# Sequence changes in a minibinder against a pentatricopeptide protein

The target was a pentatricopeptide protein from *Heracleum sosnowskyi*.

Target sequence: MLSAGLIPDICIYSTLINGLSKNGHLEKARSLFDNLPLKGLRPNVKTYTMMIQAYCHDGLLNDANELFLKMEANGCLPNDVTYNTLIRGFFHNKKYNEAGVLMDEMCARGFSADASTASVLLDLLKSQEQNPALLALRKKFLT

Starting binder sequence: MSRREYYKRRIREAERELEEAEEAEKEAKKSGDDEGAEKIRMVILFLKIIIMILTALYRAASQ

Structure prediction before any mutation:
Amino acid sequence: MLSAGLIPDICIYSTLINGLSKNGHLEKARSLFDNLPLKGLRPNVKTYTMMIQAYCHDGLLNDANELFLKMEANGCLPNDVTYNTLIRGFFHNKKYNEAGVLMDEMCARGFSADASTASVLLDLLKSQEQNPALLALRKKFLT
Amino acid sequence: MSRREYYKRRIREAERELEEAEEAEKEAKKSGDDEGAEKIRMVILFLKIIIMILTALYRAASQ
Repeated sequence: MLSAGLIPDICIYSTLINGLSKNGHLEKARSLFDNLPLKGLRPNVKTYTMMIQAYCHDGLLNDANELFLKMEANGCLPNDVTYNTLIRGFFHNKKYNEAGVLMDEMCARGFSADASTASVLLDLLKSQEQNPALLALRKKFLT
Repeated sequence: MSRREYYKRRIREAERELEEAEEAEKEAKKSGDDEGAEKIRMVILFLKIIIMILTALYRAASQ
């Protein structure tokens, strides 16, 4: 008995890319992503965002930013998930100036921090208890 | 005052402090006080984070 042939679509490849990146196979995830056009597939917003997350997780922030710019140039507009993913990635890697620019852009486009991003940001604020000026700001506005 | 109005007011207050900090950073850079400018830059980052968190709370209270 022959099973019905399944042609992988962009959703299946996005799932594979995500699984590869989360299991420490970034080179394979990158190769699969780069080969999508050769398979006749076009990355969508979710595909780009998963790859951006993978780059951020491994600290490859230049690659993440390049892909972010490329997705818009290719007519795939970043959404709120894309911005939140980049912002978390830049904060985790202590690239605060770049994260600040992304935060300004996110707000200008009408997006807001999601729960995961708000949690990361709040943890950063709490980690700065040794700086009296920064502690005073947190206490003034968030308690 | 409603939670929505409370967060909106706190956002406005934080935005005013952000403007003041941004002007202070510019003045420190003009005077060549690189260490002072760097400290102010961290204050600016914190205020932006605070505004983002308050904005998320404001939007949650609006639903």

All structures and effects on binding described here were computed rather than measured.

## 1. L47V/L54K

The starting binder served as the template, the best design so far. On its second helix, Leu47 lay against target Leu137 and Leu54 against target Leu142. With L47V/L54K, predicted binding fell sharply. Val47 still reached Leu137, but Lys54 turned to target Phe141 and hydrogen-bonded to its backbone, while binder Ile53 lost Leu142. The new bond may have been a poor exchange for nonpolar contact.

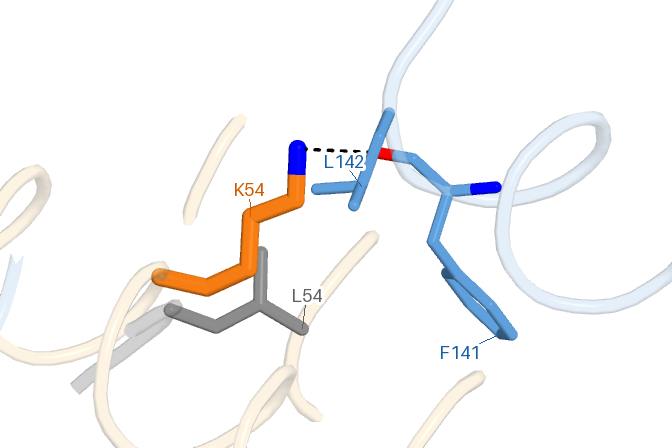
L54K near target Phe141 and Leu142, with the old side chain in gray, the new one in orange and target residues in blue. Here and below, any dashes link polar atoms that lie close in one sampled model; the discussion ignores those that don't recur across predictions.

## 2. M42L/I49S

Also on the second helix, Met42 grazed target Leu134, whereas Ile49 sat among target Phe91, Leu121 and Leu125. Once M42L/I49S was introduced, the binder was predicted to be much weaker. It could not be placed reliably on the target, plausibly because a small, polar serine left that hydrophobic site unfilled.

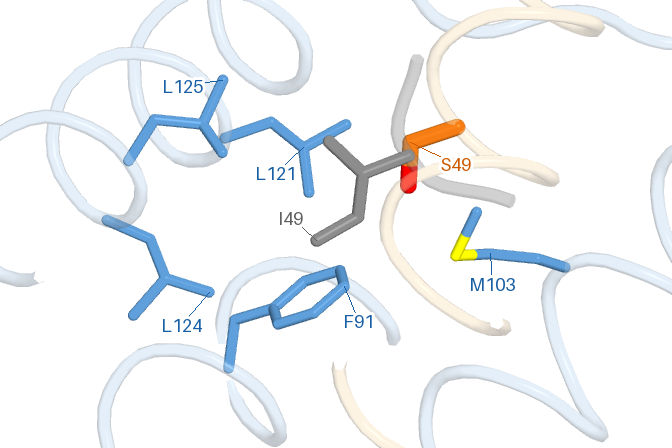
I49S with target Phe91, Leu121 and Leu125.

## 3. F46A/I49M

Binder Phe46 covered target Leu125, Gln128 and Leu134, next to the Ile49 site. With F46A/I49M present, the modelled hold on the target stayed about the same, and the template was retained. Ala46 only brushed the surface, while Met49 kept the isoleucine's partners and added target Leu124. The longer, flexible side chain appeared to fit, although the two effects could not be separated.

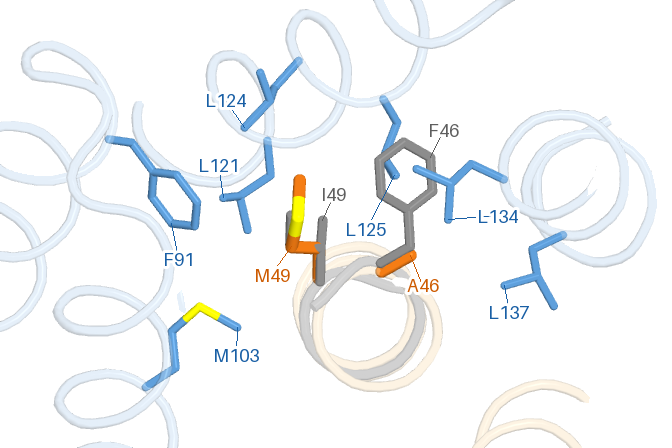
I49M and F46A with target Phe91, Leu121, Leu124, Leu125 and Leu134.

## 4. R3L/F46A

Here the removal of the Phe46 ring from target Leu125, Gln128 and Leu134 was paired with a mutation at Arg3, a first-helix residue with no persistent target contact. R3L/F46A was predicted to improve binding, and the variant became the template. Leu3 stayed clear of the target, Ala46 skimmed it, and binder Leu54 gained target Phe141. The ring seemed dispensable, but the contacts did not establish which mutation helped.

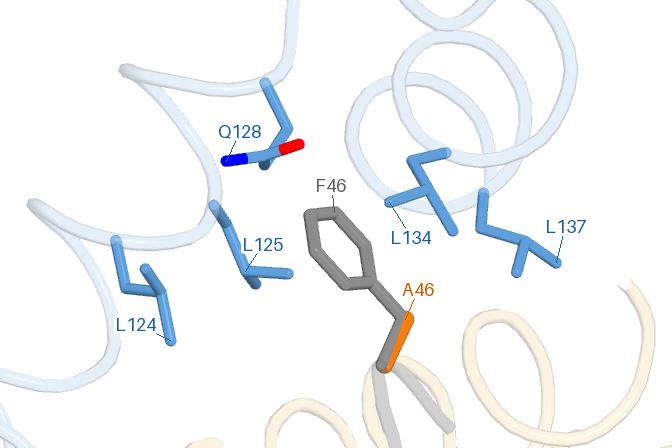
F46A with target Leu125, Gln128, Leu134 and Leu137.

## 5. E13D/K48H

Glu13, on the first helix, rested against target Phe141, and Lys48, on the second, formed a salt bridge with target Asp104. The computed consequence of E13D/K48H for complex formation was a loss. Asp13 kept its contact, and His48 touched target Met103 and Asp104 without the salt bridge. Histidine, shorter and mostly uncharged, was probably a poorer partner for the aspartate.

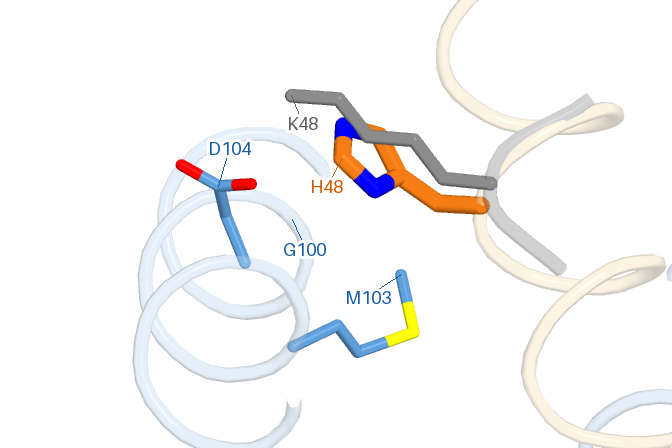
K48H with target Gly100, Met103 and Asp104.

## 6. R10E/M52P

Binder Arg10 hydrogen-bonded to the backbone of target Lys140 and leaned on Phe141, while binder Met52 contacted target Met103, Met106, Ala113 and Leu121. Set against the template, the R10E/M52P variant was a far weaker binder in the prediction. No dependable binding arrangement emerged. Proline lacks the amide hydrogen needed within a helix, and glutamate could not replace arginine as a hydrogen-bond donor, so either might have been responsible.

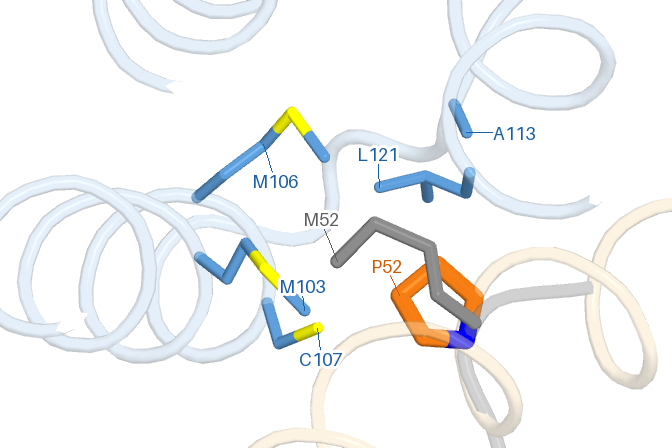
M52P, superimposed on the template's pose, with target Met103, Met106, Ala113 and Leu121.

## 7. L47I/I53A

In the template, Leu47 met target Leu137, and Ile53 was nestled among target Leu121, Leu122 and Leu142. When L47I/I53A was made, predicted binding dropped steeply. Ile47 preserved its contact, but Ala53 reached only Leu122, and binder Lys48 no longer lay closely against target Asp104. A gap left among the leucines by the small alanine was the likelier cause.

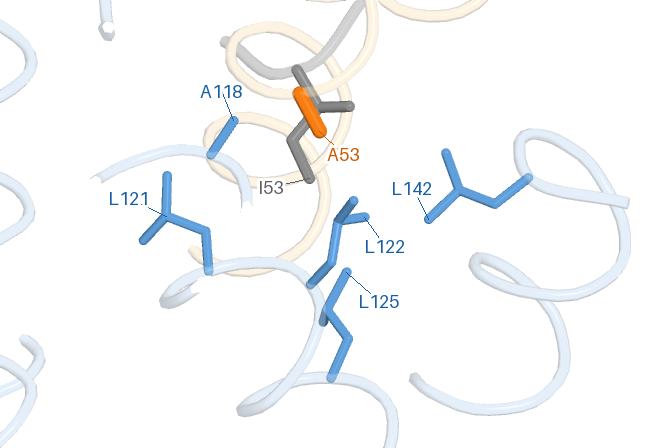
I53A with target Leu121, Leu122 and Leu142.

## 8. I50D/M52K

Binder Ile50 faced target Leu137, Phe141 and Leu142, and Met52 occupied the patch around target Met103 and Leu121. Once I50D/M52K was introduced, the expected affinity was far lower. The binder adopted a different pose, with Asp50 touching target Leu122 and forming a salt bridge to Lys126, and Lys52 beside target Leu142. The cost of burying charges on hydrophobic surfaces probably drove this rearrangement.

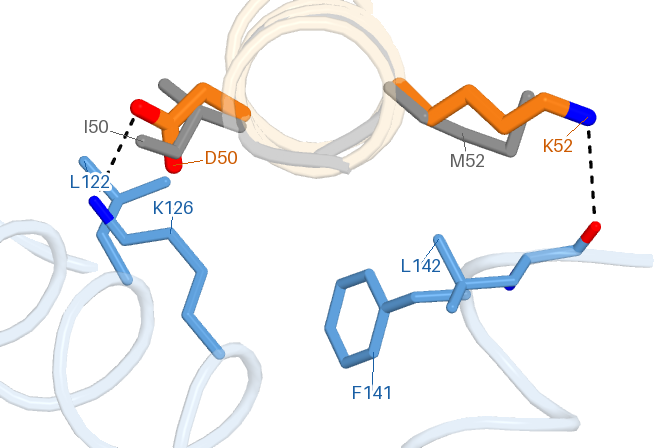
I50D and M52K, with the old binder superimposed on the new pose, near target Leu122, Lys126 and Leu142.

## 9. I49P/R59L

Ile49 filled the site lined by target Phe91, Leu121 and Leu125, and Arg59, near the binder's C-terminus, hydrogen-bonded to Ser112 in a target loop. With I49P/R59L in place, the predicted hold loosened greatly. The position of the binder became uncertain. Proline may have distorted the main binding helix, and leucine had no side-chain donor to offer the serine.

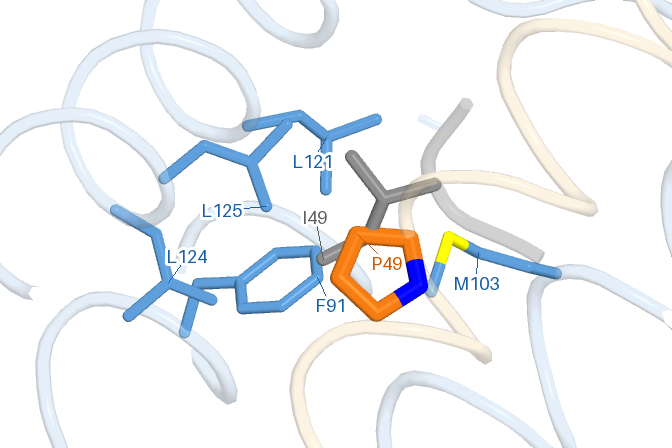
I49P with target Phe91, Leu121 and Leu125.

## 10. K48E/L54K

Binder Lys48 paired with target Asp104, while Leu54 covered target Phe141 and Leu142. K48E/L54K was predicted to compromise binding severely. The modelling gave no trustworthy complex. Glutamate would have confronted Asp104 with a like charge, and lysine again brought a charge to a nonpolar patch, so both were plausible liabilities.

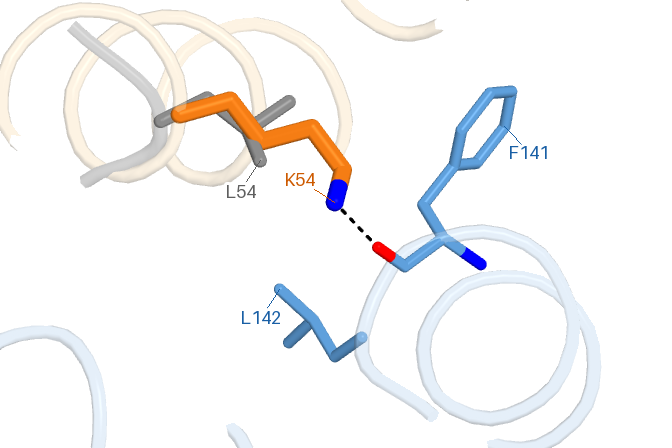
L54K with target Phe141 and Leu142.

## 11. I50V

This mutation removed a single carbon from binder Ile50, which contacted target Leu137, Phe141 and Leu142. For complex formation, the modelled result of I50V was a loss. Val50 retained Phe141 and Leu142 but fell short of Leu137, although binder Ala46 drew closer to target Leu134. The site apparently benefited from the full reach of isoleucine.

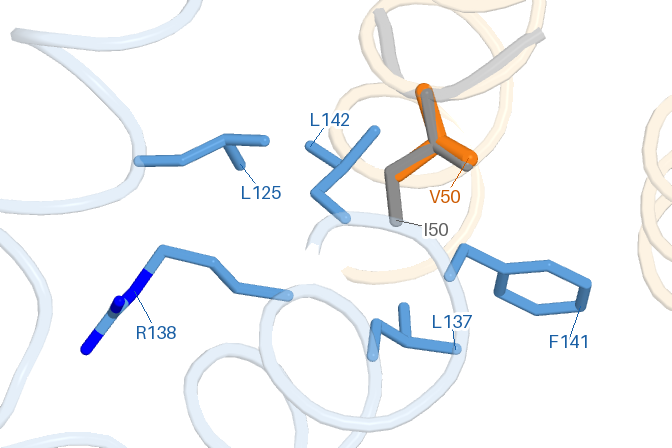
I50V with target Leu137, Phe141 and Leu142.

## 12. A56F

Ala56, late in the second helix, made only glancing contact with target Ala113. Compared with the template, the A56F variant was predicted to be a stronger binder, and it was carried forward. The ring spread over target Asp114, Ala115 and Ala118, while binder Ile49 gained target Met103 and Leu54 lost Phe141. The target's small alanines probably left room for a broad side chain to bury additional surface.

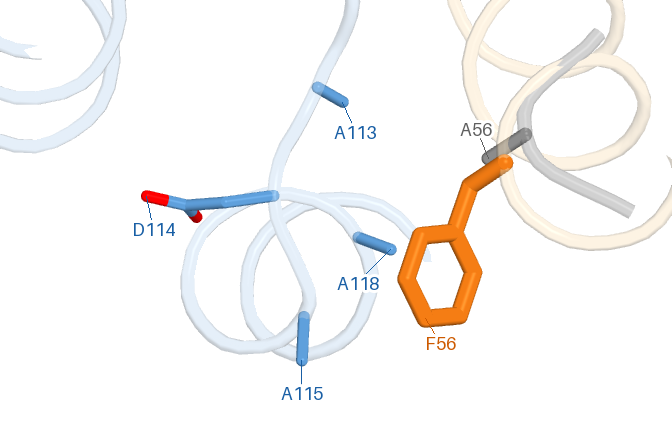
A56F with target Ala113, Asp114, Ala115 and Ala118.

## 13. K48A/F56Y

The template now combined the salt bridge from Lys48 to target Asp104 with the Phe56 ring over target Asp114, Ala115 and Ala118. With K48A/F56Y, computed binding decreased greatly. Tyr56 kept the ring's contacts and added target Ala113, whereas Ala48 merely grazed target Met103. The missing salt bridge was the more evident explanation, though a penalty from the tyrosine hydroxyl could not be excluded.

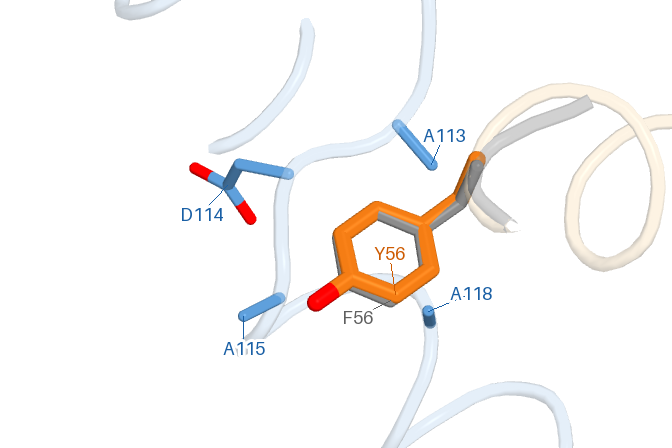
F56Y with target Ala113, Asp114, Ala115 and Ala118.

## 14. L45R/L47Y

Binder Leu45 and Leu47 flanked the contact face of the second helix, touching target Tyr96 and Leu137, respectively. Once L45R/L47Y was introduced, the design became a much weaker binder in the model. No well-defined complex was obtained. A charged arginine or a bulky tyrosine may have fitted poorly where leucine had lain, but the contacts offered no test of this.

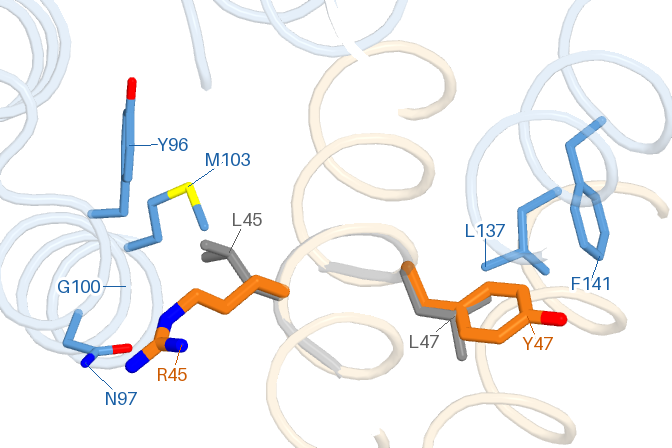
L45R and L47Y, superimposed on the template's pose, with target Tyr96 and Leu137.

## 15. F56E/R59N

Binder Phe56 lay across target Asp114, Ala115 and Ala118, and Arg59 hydrogen-bonded to target Ser112. With F56E/R59N present, the expected hold on the target slackened considerably. Glu56 touched Asp114 and Ala118, and Asn59 scarcely reached Ser112, although binder Leu54 regained target Phe141. Replacing the ring with an acid beside Asp114 and losing the hydrogen bond probably both contributed.

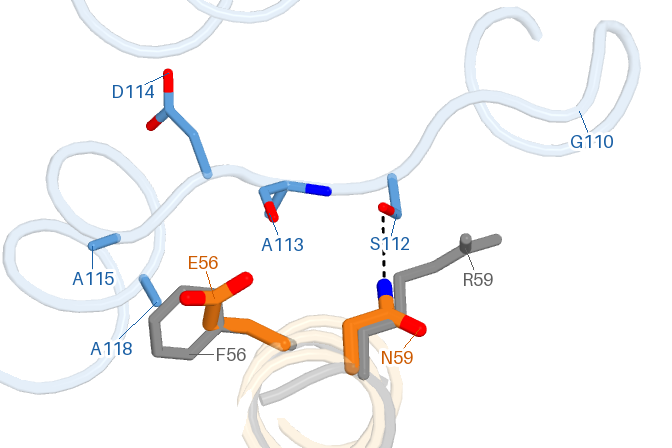
F56E and R59N with target Ser112, Asp114, Ala115 and Ala118.

## 16. I50F/R59H

In this template, Ile50 contacted target Leu125, Leu137 and Phe141, with Arg59 bonded to target Ser112. I50F/R59H was predicted to impair binding heavily. Phe50 lost Leu125, and His59 made only marginal contact with Ser112. Binder Ile53 shifted from target Leu142 to Leu125, while Glu13 lost target Phe141 and Ile49 lost target Met103. These scattered changes suggested that the ring was too bulky, though the lost hydrogen bond may also have mattered.

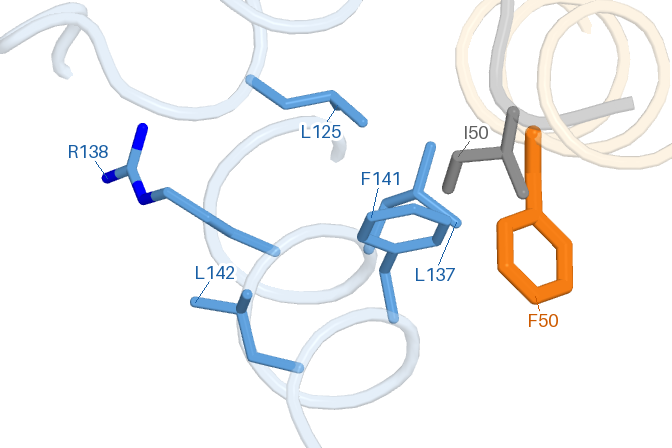
I50F with target Leu125, Leu137 and Phe141.

## 17. M52L

Binder Met52 was surrounded by target Met103, Met106, Ala113 and Leu121. M52L made essentially no difference to predicted complex formation, and the template was unchanged. Leu52 gave up Ala113 but kept the remaining partners, suggesting that a similarly sized hydrophobic residue was sufficient.

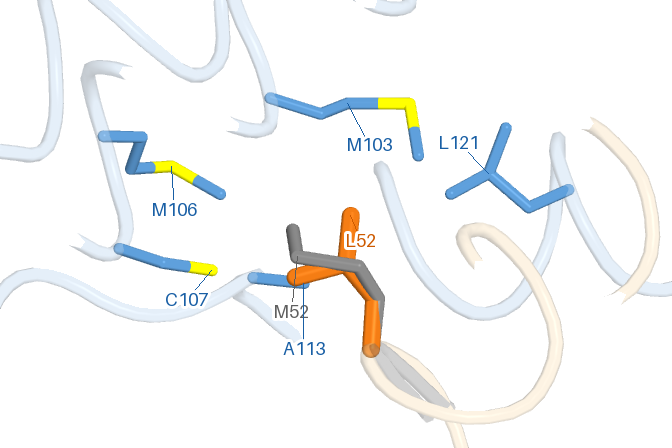
M52L with target Met103, Met106, Ala113 and Leu121.

## 18. I49M/M52L

Binder Ile49 touched target Phe91, Met103, Leu121 and Leu125, sharing Met103 and Leu121 with Met52 one helical turn away. Set against the template, the I49M/M52L variant was a stronger predicted binder and replaced it. Met49 extended to target Leu124, and Leu52 made the same contacts as in variant 17. Because M52L alone had been neutral, the gain was attributable to adding I49M, perhaps through fuller occupation of the site. The benefit may have depended on context, since F46A/I49M had brought none.

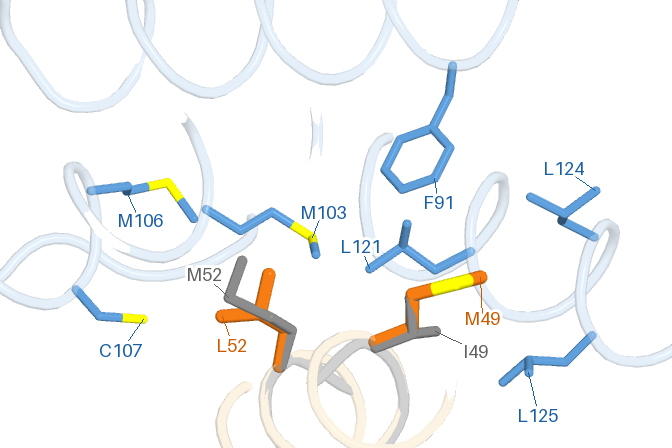
I49M and M52L with target Phe91, Met103, Met106, Leu121, Leu124 and Leu125.

## 19. A14R/R41N

Ala14, on the first helix, sat against target Phe141, while Arg41, on the second, lightly touched target Asn97. With A14R/R41N, predicted binding declined sharply. Asn41 hydrogen-bonded to Asn97, but Arg14 brought its positive charge close to target Lys140. Binder Glu13 and Glu17 lost Phe141 as Ile53 gained it, and Ile50 lost target Leu142. Repulsion and crowding at position 14 probably outweighed the new bond.

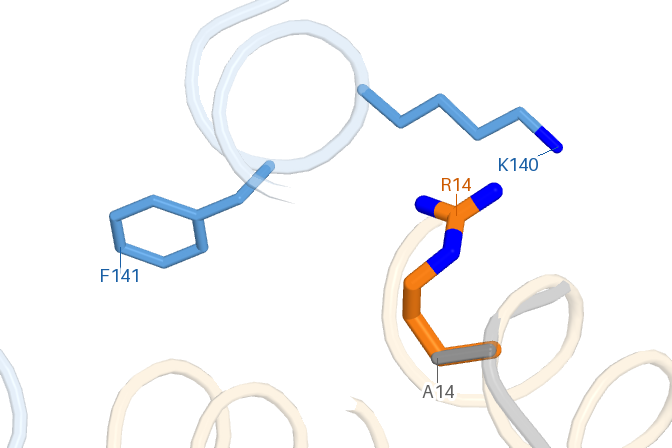
A14R with target Lys140 and Phe141.

## The final design and the target's preferences

The best design was variant 18, carrying R3L/F46A/I49M/M52L/A56F. Its interface was modelled with confidence, and its predicted binding was far better than that of the starting binder.

Final binder sequence: MSLREYYKRRIREAERELEEAEEAEKEAKKSGDDEGAEKIRMVILALKMIILILTFLYRAASQ

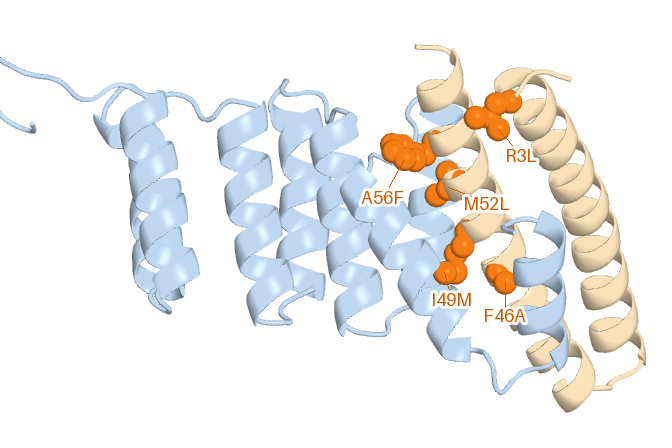
The final complex, with the target in pale blue, the binder in pale orange and side chains differing from the start as orange spheres.

The predictions favored an unbroken second helix presenting well-fitted hydrophobic side chains. At its center, Met49 filled the site around target Phe91, Leu121, Leu124 and Leu125, and leucine or methionine at position 52 covered target Met103 and Met106. Ile50, Ile53 and Leu54 engaged the surface running from target Leu121 to Leu142, with leucines 45 and 47 on the flanks. Phenylalanine was favored at position 56, over target Ala115 and Ala118, whereas alanine sufficed at position 46.

Around this core, the favored designs kept Lys48 paired with target Asp104 and Arg59 hydrogen-bonded to target Ser112. On the first helix, Arg10, Glu13, a small Ala14 and Glu17 enclosed target Phe141, with Arg10 and Glu17 also securing target Lys140.

The predictions disfavored proline in the binding helix, polar or charged residues in the hydrophobic core, smaller side chains at positions 50 and 53, a ring at position 50, and like charges beside target Asp104, Asp114 or Lys140. Most of these cautions came from paired mutations and remained inferences. The most direct evidence supported isoleucine over valine at position 50, phenylalanine over alanine at position 56, and methionine at position 49 alongside Leu52.